Designing a minibinder against SatD

The target is the SatD protein from Lactobacillales, or possibly one domain of it: MDKSYIAIIGDLIDSKKTAHRAQLQENLIQSFYVINQKYAHIIVSKLTITLGDEFQVLIKPNEQLFQFIDDIQRLINHPIRFGIGYGNISTEINPEMSIGADGSAYWHARAAIEEVASNNYSGNLRQVFIGLGEKDTTINTILLLTDTLRSSWTRNQLDVFNGLLEEGIYQPVFNQNVLAKKLNLSASALSKRLNAGNIKIYLKAKENLINMIEEVDDVHS

The starting design is a helical minibinder of 63 residues: MKEEELEELYEDYPEAKEVVERFVEKLKKSGFKEEEIEDLLELALVAASRSKEFIKEVEEFLK

Predicted complex (target, then binder):
């Protein structure tokens, strides 16, 4: 059976306009170190800067795909476009650097990030997925919905979401009392922010996407 | 289901009904269960309240 991989290409939005480019580059490198350690169990070829403000990573298909992407966004803390490519790798893989490998996973990721850059849909779209044929349209419609919701979050709502990510929570059902304590919030304040931001709906949608992607892998077996 | 919320959306954006129906059909063909479709429609309603261009953008993806 052919192995499937997911290649992810990230591109920093408007990074040439920032006054602190050297600091941004240093934060990228430090963030990569943290992410490569935290997600070592899914990473096949580590996060690597490829050209300027662009980076890429190769992972195996995994339920943490969108958690991984959102956690990258959290740690880098700069707007990022993501191209997500599902496919194969036809060359050898260097586990230490996501450079030099080739295959449809990378071709799809490149096409996907070019789509994000070309069709930003009112500035809300941040990611595109290519590689599951007719299912790509459905996947990308749901990603547009979640990107649109995410773009509307207030600072308080984003802080709650980032708190979830920091605690390793990426599902719609979790212990809110424990989270409220860790975020130094009352239970009612946390509940109000979760509801106002529709954060559980966001997480439900990501869970539905993963179920759909994992069903394709099961068909190959 | 949020039938009252869908009716308000359709009143404000008459073209949205066909787009929503097309989205639901795509979800069914992709194997989503009724509960999952209801969750995704709730997400769509929330997203529409946050974006003026939402219906047009979803229509473009569904082509």
């Amino acid at each position: 059976m052919d192995k499937s991989y997911i290649a992810i290409i990230g591109d920093l939005i408007d990074s040439k306009k920032t006054a602190h480019r050297a600091q941004l580059q240093e934060n990228l490198i430090q963030s990569f170190y943290v992410i490569n350690q935290k997600y070592a169990h899914i990473i096949v070829s580590k996060l690597t800067i490829t050209l300027g403000d662009e980076f890429q990573v190769l992972i195996k298909p995994n339920e943490q795909l969108f958690q991984f992407i959102d956690d990258i966004q959290r740690l880098i803390n700069h707007p990022i476009r993501f191209g997500i490519g599902y496919g194969n790798i036809s060359t050898e893989i260097n586990p230490e650097m996501s450079i030099g490998a080739d295959g449809s996973a990378y071709w799809h990721a490149r096409a996907a990030i070019e789509e994000v850059a070309s069709n930003n849909y009112s500035g809300n779209l941040r990611q595109v997925f290519i590689g599951l044929g007719e299912k790509d349209t459905t996947i990308n419609t749901i990603l547009l919905l979640t990107d649109t919701l995410r773009s509307s979050w207030t600072r308080n709502q984003l802080d709650v979401f980032n708190g979830l990510l920091e605690e390793g929570i990426y599902q719609p059902v979790f212990n809110q009392n424990v989270l409220a304590k860790k975020l130094n919030l009352s239970a009612s304040a946390l509940s109000k922010r979760l509801n106002a931001g529709n954060i559980k709906i966001y997480l439900k949608a990501k869970e539905n996407l993963i179920n759909m992607i994992e069903e394709v892998d099961d068909v190959h077996s | 289901m949020k039938e009252e919320e869908l009716e308000e959306l359709y009143e404000d954006y008459p073209e949205a009904k066909e787009v929503v129906e097309r989205f639901v059909e795509k979800l069914k063909k992709s194997g989503f269960k009724e509960e999952e479709i209801e969750d995704l429609l709730e997400l769509a309603l929330v997203a529409a309240s946050r974006s003026k261009e939402f219906i047009k953008e979803v229509e473009e993806f569904l082509k």

Residues numbered up to 63 are the binder's, and those above 100 are the target's. The binder lays its second, third and fourth helices against a mostly helical face of SatD. In the middle, Phe23, Leu40, Leu43, Ala44 and Phe54 cover a hydrophobic patch around target Ile142 and Leu145. On one side, Phe32 reaches from a loop toward Asn208 and Met212. On the other, Phe61 lies against Tyr121, Leu125, Asn140, Thr141 and Leu144. Ser30, Arg50 and Glu57 add hydrogen bonds.

All structures and binding effects here are computed and would need experiments to confirm them. Each variant is compared with the baseline, the best design up to that point.

Is the L27M variant predicted to gain or lose affinity? It is expected to lose a great deal. Leu27, on the second helix, only grazes target Thr138 and Ile142, yet with methionine the binder has no reliable modelled placement. Such light contacts do not explain the result. The branched leucine may help hold the binder's own helices together.

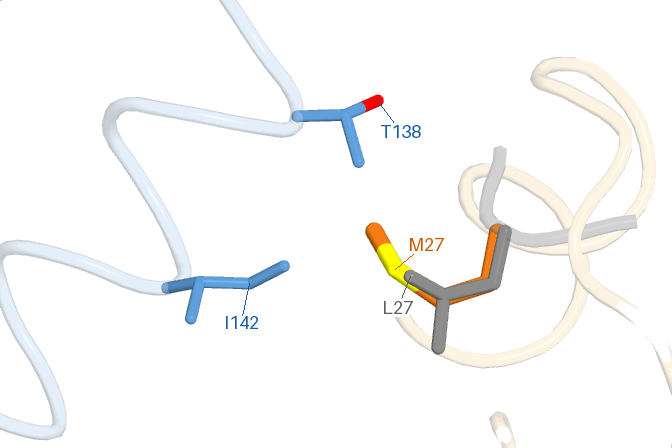
L27M near target Thr138 and Ile142, with the old side chain in gray, the new one in orange and target residues in blue. In every panel, a dashed line is a polar contact in that particular model; only those that persist from model to model count as bonds in the text.

Can you tell me whether L43W/F54M improves affinity? No, predicted affinity drops sharply. In the baseline, Leu43 sits against target Leu145, Leu149 and Ile201, and Phe54 also meets Leu145. The variant yields no trustworthy bound structure. Tryptophan may be too bulky for this central site, or methionine a poor substitute for the ring, but their effects cannot be separated.

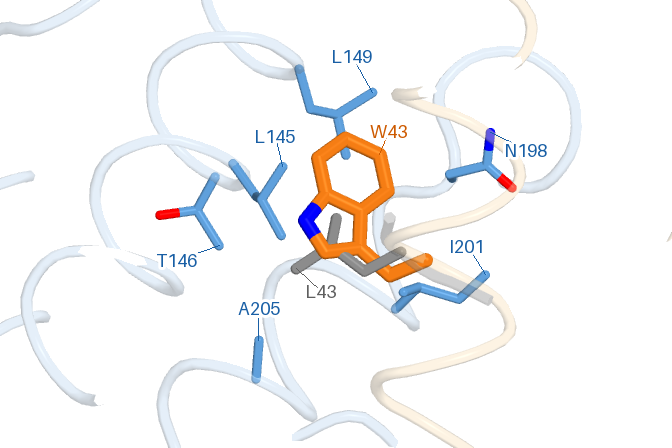
L43W with target residues including Leu145, Leu149 and Ile201.

Any binding benefit from E11K/F61M? Yes, a large predicted benefit, and this becomes the baseline. Position 11, on the first helix, makes no lasting target contact with either charge. Met61, on the fourth, keeps the phenylalanine's contacts with Leu125, Asn140, Thr141 and Leu144, while Tyr121 is out of reach in this model. A flexible chain may fit here better than a rigid ring, although the charge reversal could also contribute.

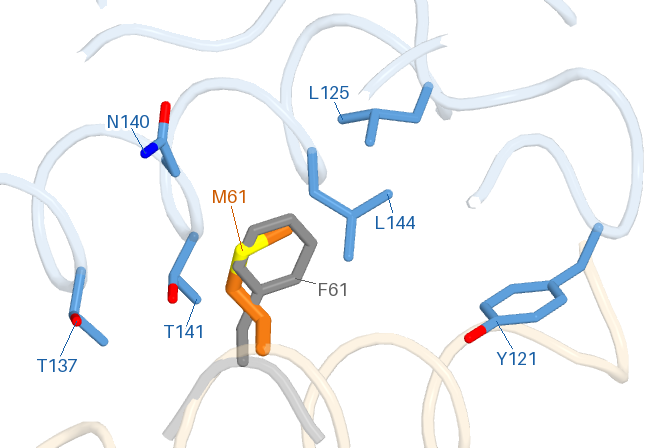
F61M with target residues including Leu125, Asn140, Thr141 and Leu144.

Is A44L predicted to gain or lose affinity? It is predicted to gain, and Leu44 is carried forward. Both alanine and leucine at this third-helix position touch target Leu145. With no new partner involved, the larger side chain presumably fills the space beside that hydrophobic residue more completely.

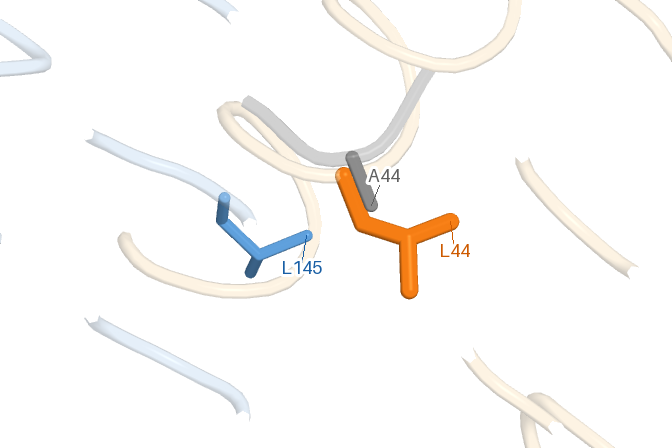
A44L beside target Leu145.

Does V58T/M61S improve affinity? No, the modelled affinity falls a long way. Thr58, like valine, just brushes Thr141, Leu144 and Leu145. Ser61 hydrogen-bonds to Thr141 but gives up the methionine's contacts with Tyr121, Leu125, Asn140 and Leu144. Elsewhere, Arg50 gains a bond to the Ala196 backbone, while Ser30 loses its bond to Thr138 and both Phe32 and Phe54 lose some packing. The new bonds probably cannot repay the lost nonpolar cover, though both mutations may share the blame.

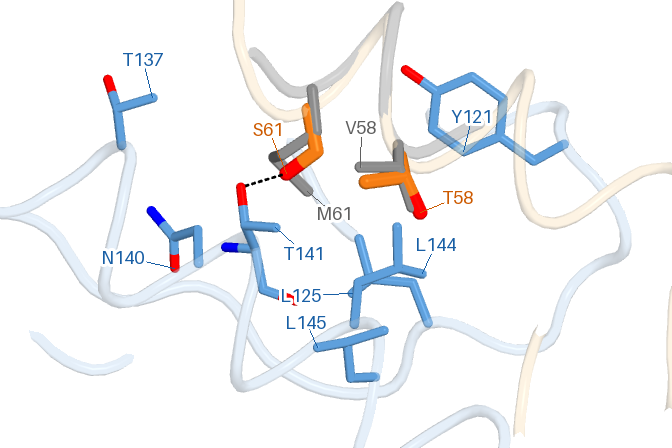
V58T/M61S with target residues including Leu125, Thr141, Leu144 and Leu145.

Is there a binding benefit from L62V? None, as it is predicted to be a serious liability. Near the binder's C-terminus, valine still touches Thr141 as leucine does, but the Ser30 bond to Thr138 and the Glu60 contact with Tyr121 disappear. Valine is shorter and less comfortable in a helix, so it may unsettle how this end of the binder sits.

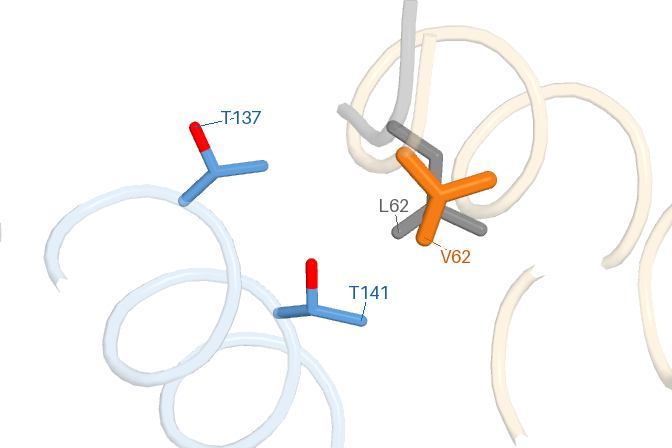
L62V near target Thr137 and Thr141.

Would V46L/M61Y be expected to gain or lose affinity? It is expected to lose affinity. Leu46, on the third helix, makes weaker contact with Asn198 than valine does. Tyr61 keeps Asn140 and Leu144 but misses Tyr121, Leu125 and Thr141. Glu36 gains a salt bridge with Lys204 and Glu57 a bond to the Ser122 backbone, while the Ser30 bond to Thr138 goes. A ring at 61 may fit less well than methionine, but Leu46 could also be responsible.

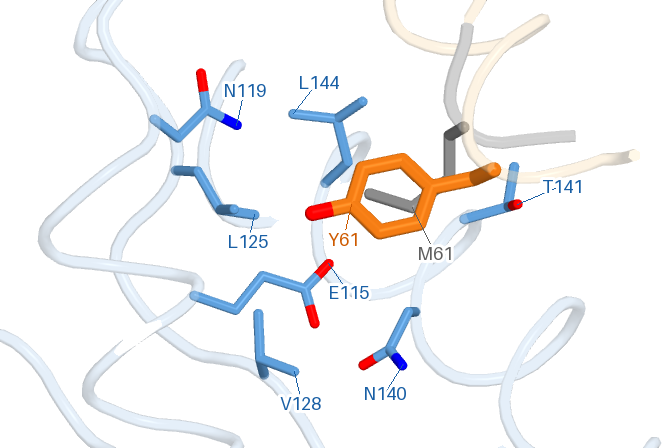
M61Y with target residues including Leu125, Asn140, Thr141 and Leu144.

Could you say whether E57N improves affinity? No, predicted affinity is steady, and the baseline keeps glutamate. Glu57, on the fourth helix, rests on Tyr121 and hydrogen-bonds to Ser122 and Asn124. Asparagine stays on Tyr121 and bonds to its backbone instead. Phe54 loses Leu144 and Met61 loses Leu125 without evident cost. This polar edge seems to accept more than one bonding arrangement.

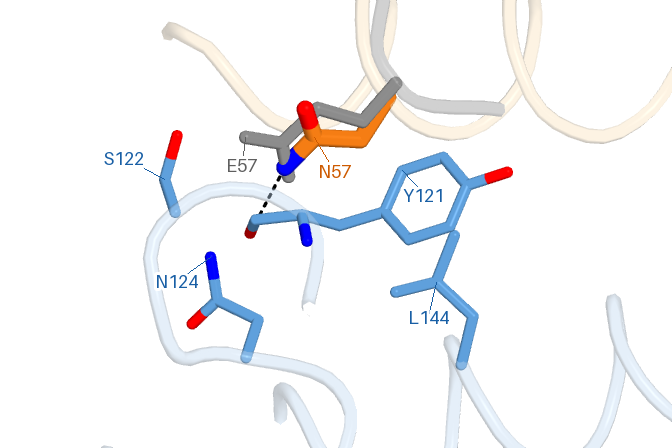
E57N with target Tyr121, Ser122, Asn124 and Leu144.

Any gain in binding from I37V? Yes, a predicted gain, and Val37 joins the baseline. Neither residue at this third-helix position has a consistent target contact. However, Leu27 now packs against Ile142, and Ser30 settles on Thr138 and adds a backbone hydrogen bond to Lys135, while Leu43 loses Leu149. The effect appears indirect, perhaps because a smaller side chain lets the second helix shift toward the target.

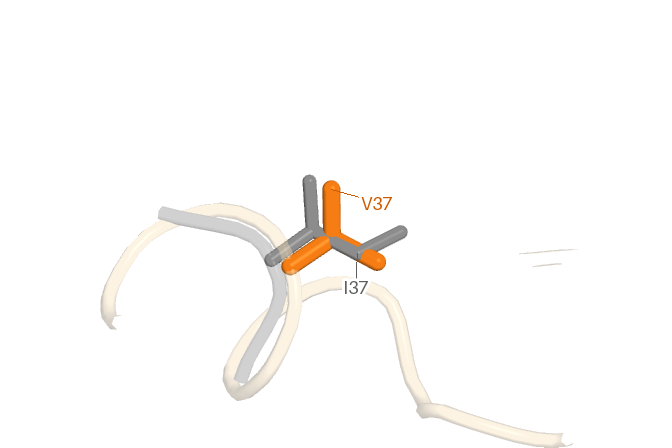
I37V, with no target residue close enough to be drawn.

Is E60R expected to strengthen or weaken binding? It is predicted to weaken it. Arginine keeps the glutamate's contact with Tyr121 and adds a hydrogen bond to Asn119, and Leu43 regains Leu149. Across the interface, though, Leu27 leaves Ile142, and Ser30 loses its Lys135 bond and its packing on Thr138. An exposed hydrogen bond may be worth little if the rest of the binder sits less well.

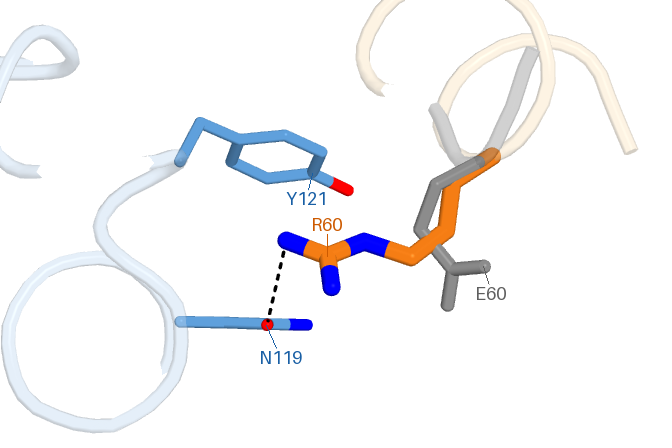
E60R with target Asn119 and Tyr121.

Does V46A improve affinity for the target? No, the computed affinity holds level, so Val46 stays. Alanine still reaches Asn198 and also touches Leu149. Leu43 picks up Leu149 and Ala47 picks up Thr148, while Phe54 loses Asn124. Small adjustments nearby may compensate for the smaller side chain.

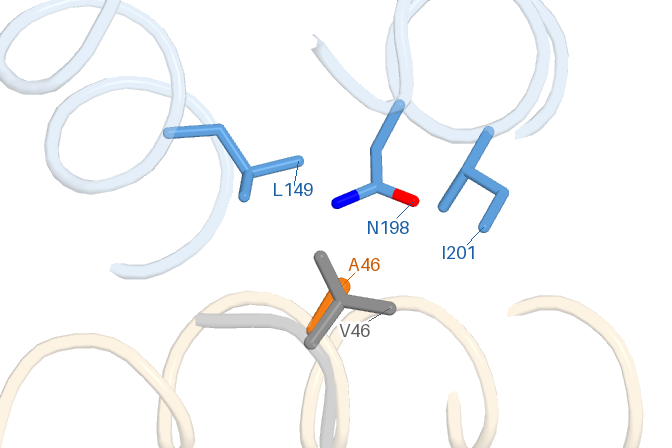
V46A with target Leu149, Asn198 and Ile201.

Any binding benefit from D39E? Neither benefit nor harm is predicted, and Asp39 remains. On the third helix, aspartate lies against Lys204 and hydrogen-bonds to Asn208. The longer glutamate does both and also forms a salt bridge with Lys204. Surface ion pairs compete with water and restrict flexible side chains, which may be why this one adds nothing noticeable.

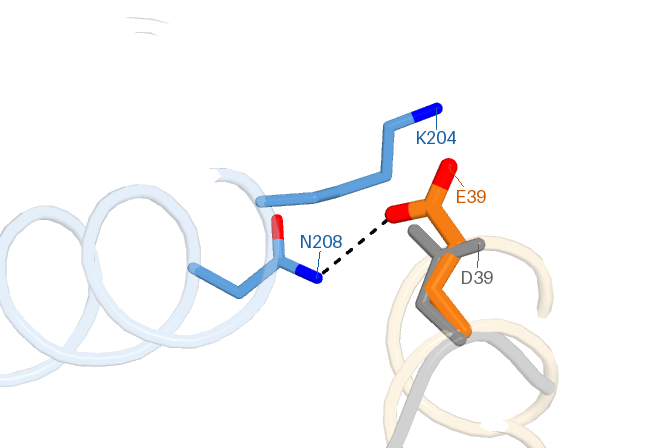
D39E with target Lys204 and Asn208.

Is the L62A variant predicted to gain or lose affinity? It is expected to lose heavily. Where leucine rests on Thr141, alanine only skims Thr137 and Thr141. The contacts of Leu27 with Ile142, Ser30 with Lys135 and Phe32 with Leu209 also go. Alanine suits helices well, so the failing it shares with valine is probably too little bulk to support this part of the interface.

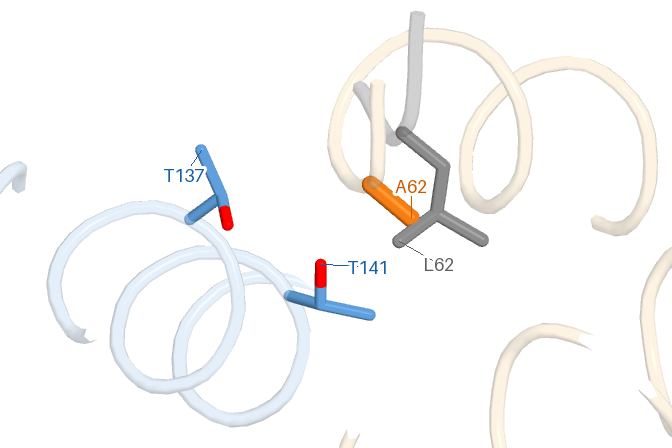
L62A near target Thr137 and Thr141.

Can you tell me whether L27P/E57H improves affinity? No, a steep drop is predicted. His57 preserves the glutamate's contact with Tyr121 and its bond to Ser122. Pro27 touches Thr138 in place of Ile142. Phe23 also loses Ile142, and Ser30 loses its bonds to Lys135 and Thr138, although Leu43 gains Leu149. Proline disrupts helices and the losses cluster around it, making it the likelier cause, though neither mutation is tested alone.

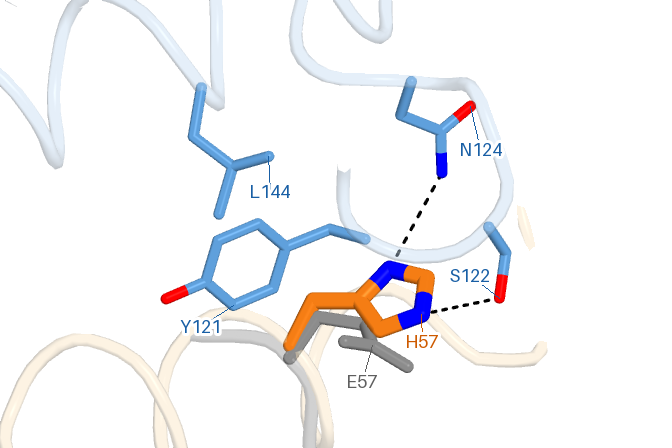
E57H with target Tyr121, Ser122, Asn124 and Leu144.

Does A47G bring any binding benefit? The prediction is no benefit and no harm, and Ala47 is kept. Alanine, late in the third helix, touches Leu145, whereas glycine merely comes near Thr148. Leu27 also loses Ile142, and Ser30 its bonds to Lys135 and Thr138. Similar losses accompany poorer variants, so these contacts alone cannot account for the outcomes.

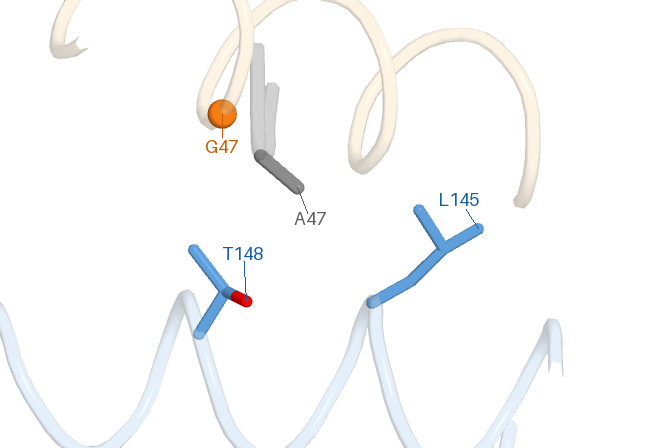
A47G with target Leu145 and Thr148.

Is L27Q/L40I expected to gain or lose affinity? It is predicted to lose affinity. Ile40 keeps the leucine's contacts with Ile142 and Ala205, but Gln27 leaves Ile142 and only brushes Thr138. Leu43 trades Thr146 and Ala205 for Leu149, and Phe54 loses Asn124. Glutamine may lack the compact nonpolar shape that position 27 seems to favor, although Ile40 may play a part.

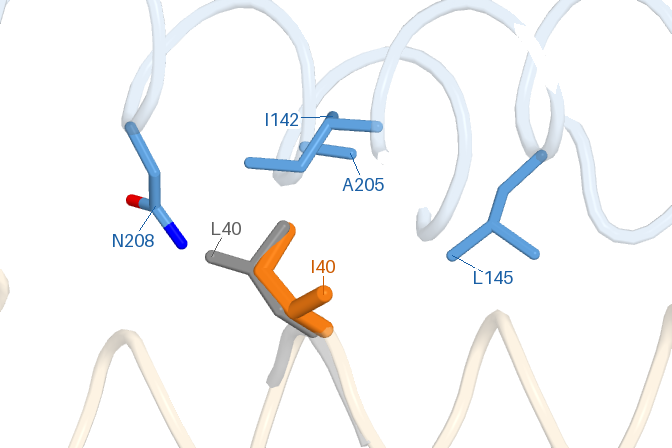
L40I with target Ile142, Leu145, Ala205 and Asn208.

Does E42D/L43I improve affinity? No, modelled affinity is about the same, and the baseline stands. Asp42 touches Ile201 as glutamate does. Ile43 holds Leu145 and Ile201, exchanging Thr146 and Ala205 for Leu149. Glu57 gains a bond to Asn124, while Ser30 lets go of Lys135 and Thr138. A branched aliphatic residue of the same size appears adequate at 43, at least alongside Asp42.

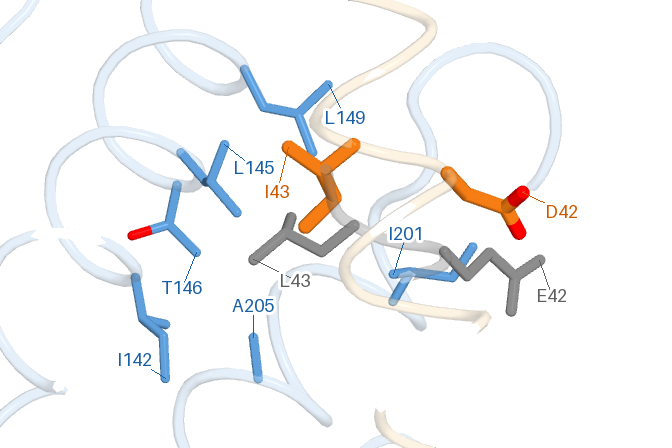
E42D/L43I with target residues including Leu145, Leu149, Ile201 and Ala205.

Any binding benefit from F32I/E36Y? None, and the predicted loss is large. Phe32 spans Ile142, Asn208, Leu209 and Met212, whereas isoleucine reaches only Met212. Tyr36 meets Asn208 as glutamate does. Leu40 gains Asn208, Leu27 moves from Ile142 to Thr138, and Ser30 loses its Lys135 bond and its packing on Thr138. Removing the broad ring from this hydrophobic patch is a plausible cause, but Tyr36 cannot be ruled out.

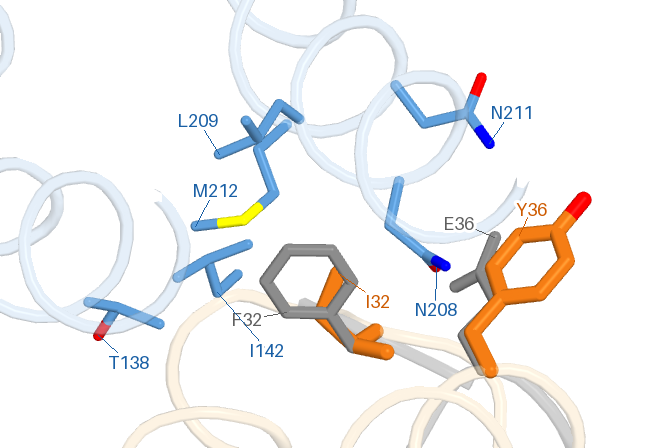
F32I/E36Y with target residues including Ile142, Asn208, Leu209 and Met212.

The best design overall carries E11K/I37V/A44L/F61M. It is predicted to bind far better than the start, with a confidently modelled interface: MKEEELEELYKDYPEAKEVVERFVEKLKKSGFKEEEVEDLLELLLVAASRSKEFIKEVEEMLK

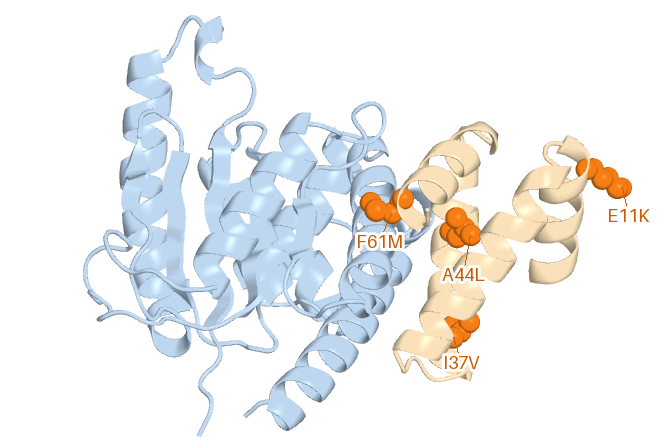
The whole final complex, with the target in pale blue, the binder in pale orange and side chains that differ from the start as orange spheres.

What does this target want from a binder? The predictions favor close hydrophobic cover of target Thr141, Ile142, Leu144 and Leu145, extending to Ile201 and Ala205. Phe23, Leu27, Leu40, Leu43, Leu44 and Phe54 carry this center. Leucine is preferred over alanine at 44 and over methionine at 27, while isoleucine appears tolerable at 43. On the flanks, the favored designs keep a broad ring at 32, flexible methionine at 61 and a full-sized leucine at 62, though the evidence at 32 and 61 comes from paired mutations. Away from the target, valine does better than isoleucine at 37.

The rim looks more forgiving, accepting either acid at 39, glutamate or asparagine at 57, and smaller residues at 46 and 47. An added salt bridge or hydrogen bond there does not by itself improve predicted affinity, and glutamate is favored over arginine at 60. The predictions argue against replacing Leu27 or shrinking Leu62 and, less certainly, against tryptophan at 43, isoleucine at 32, and serine or tyrosine at 61.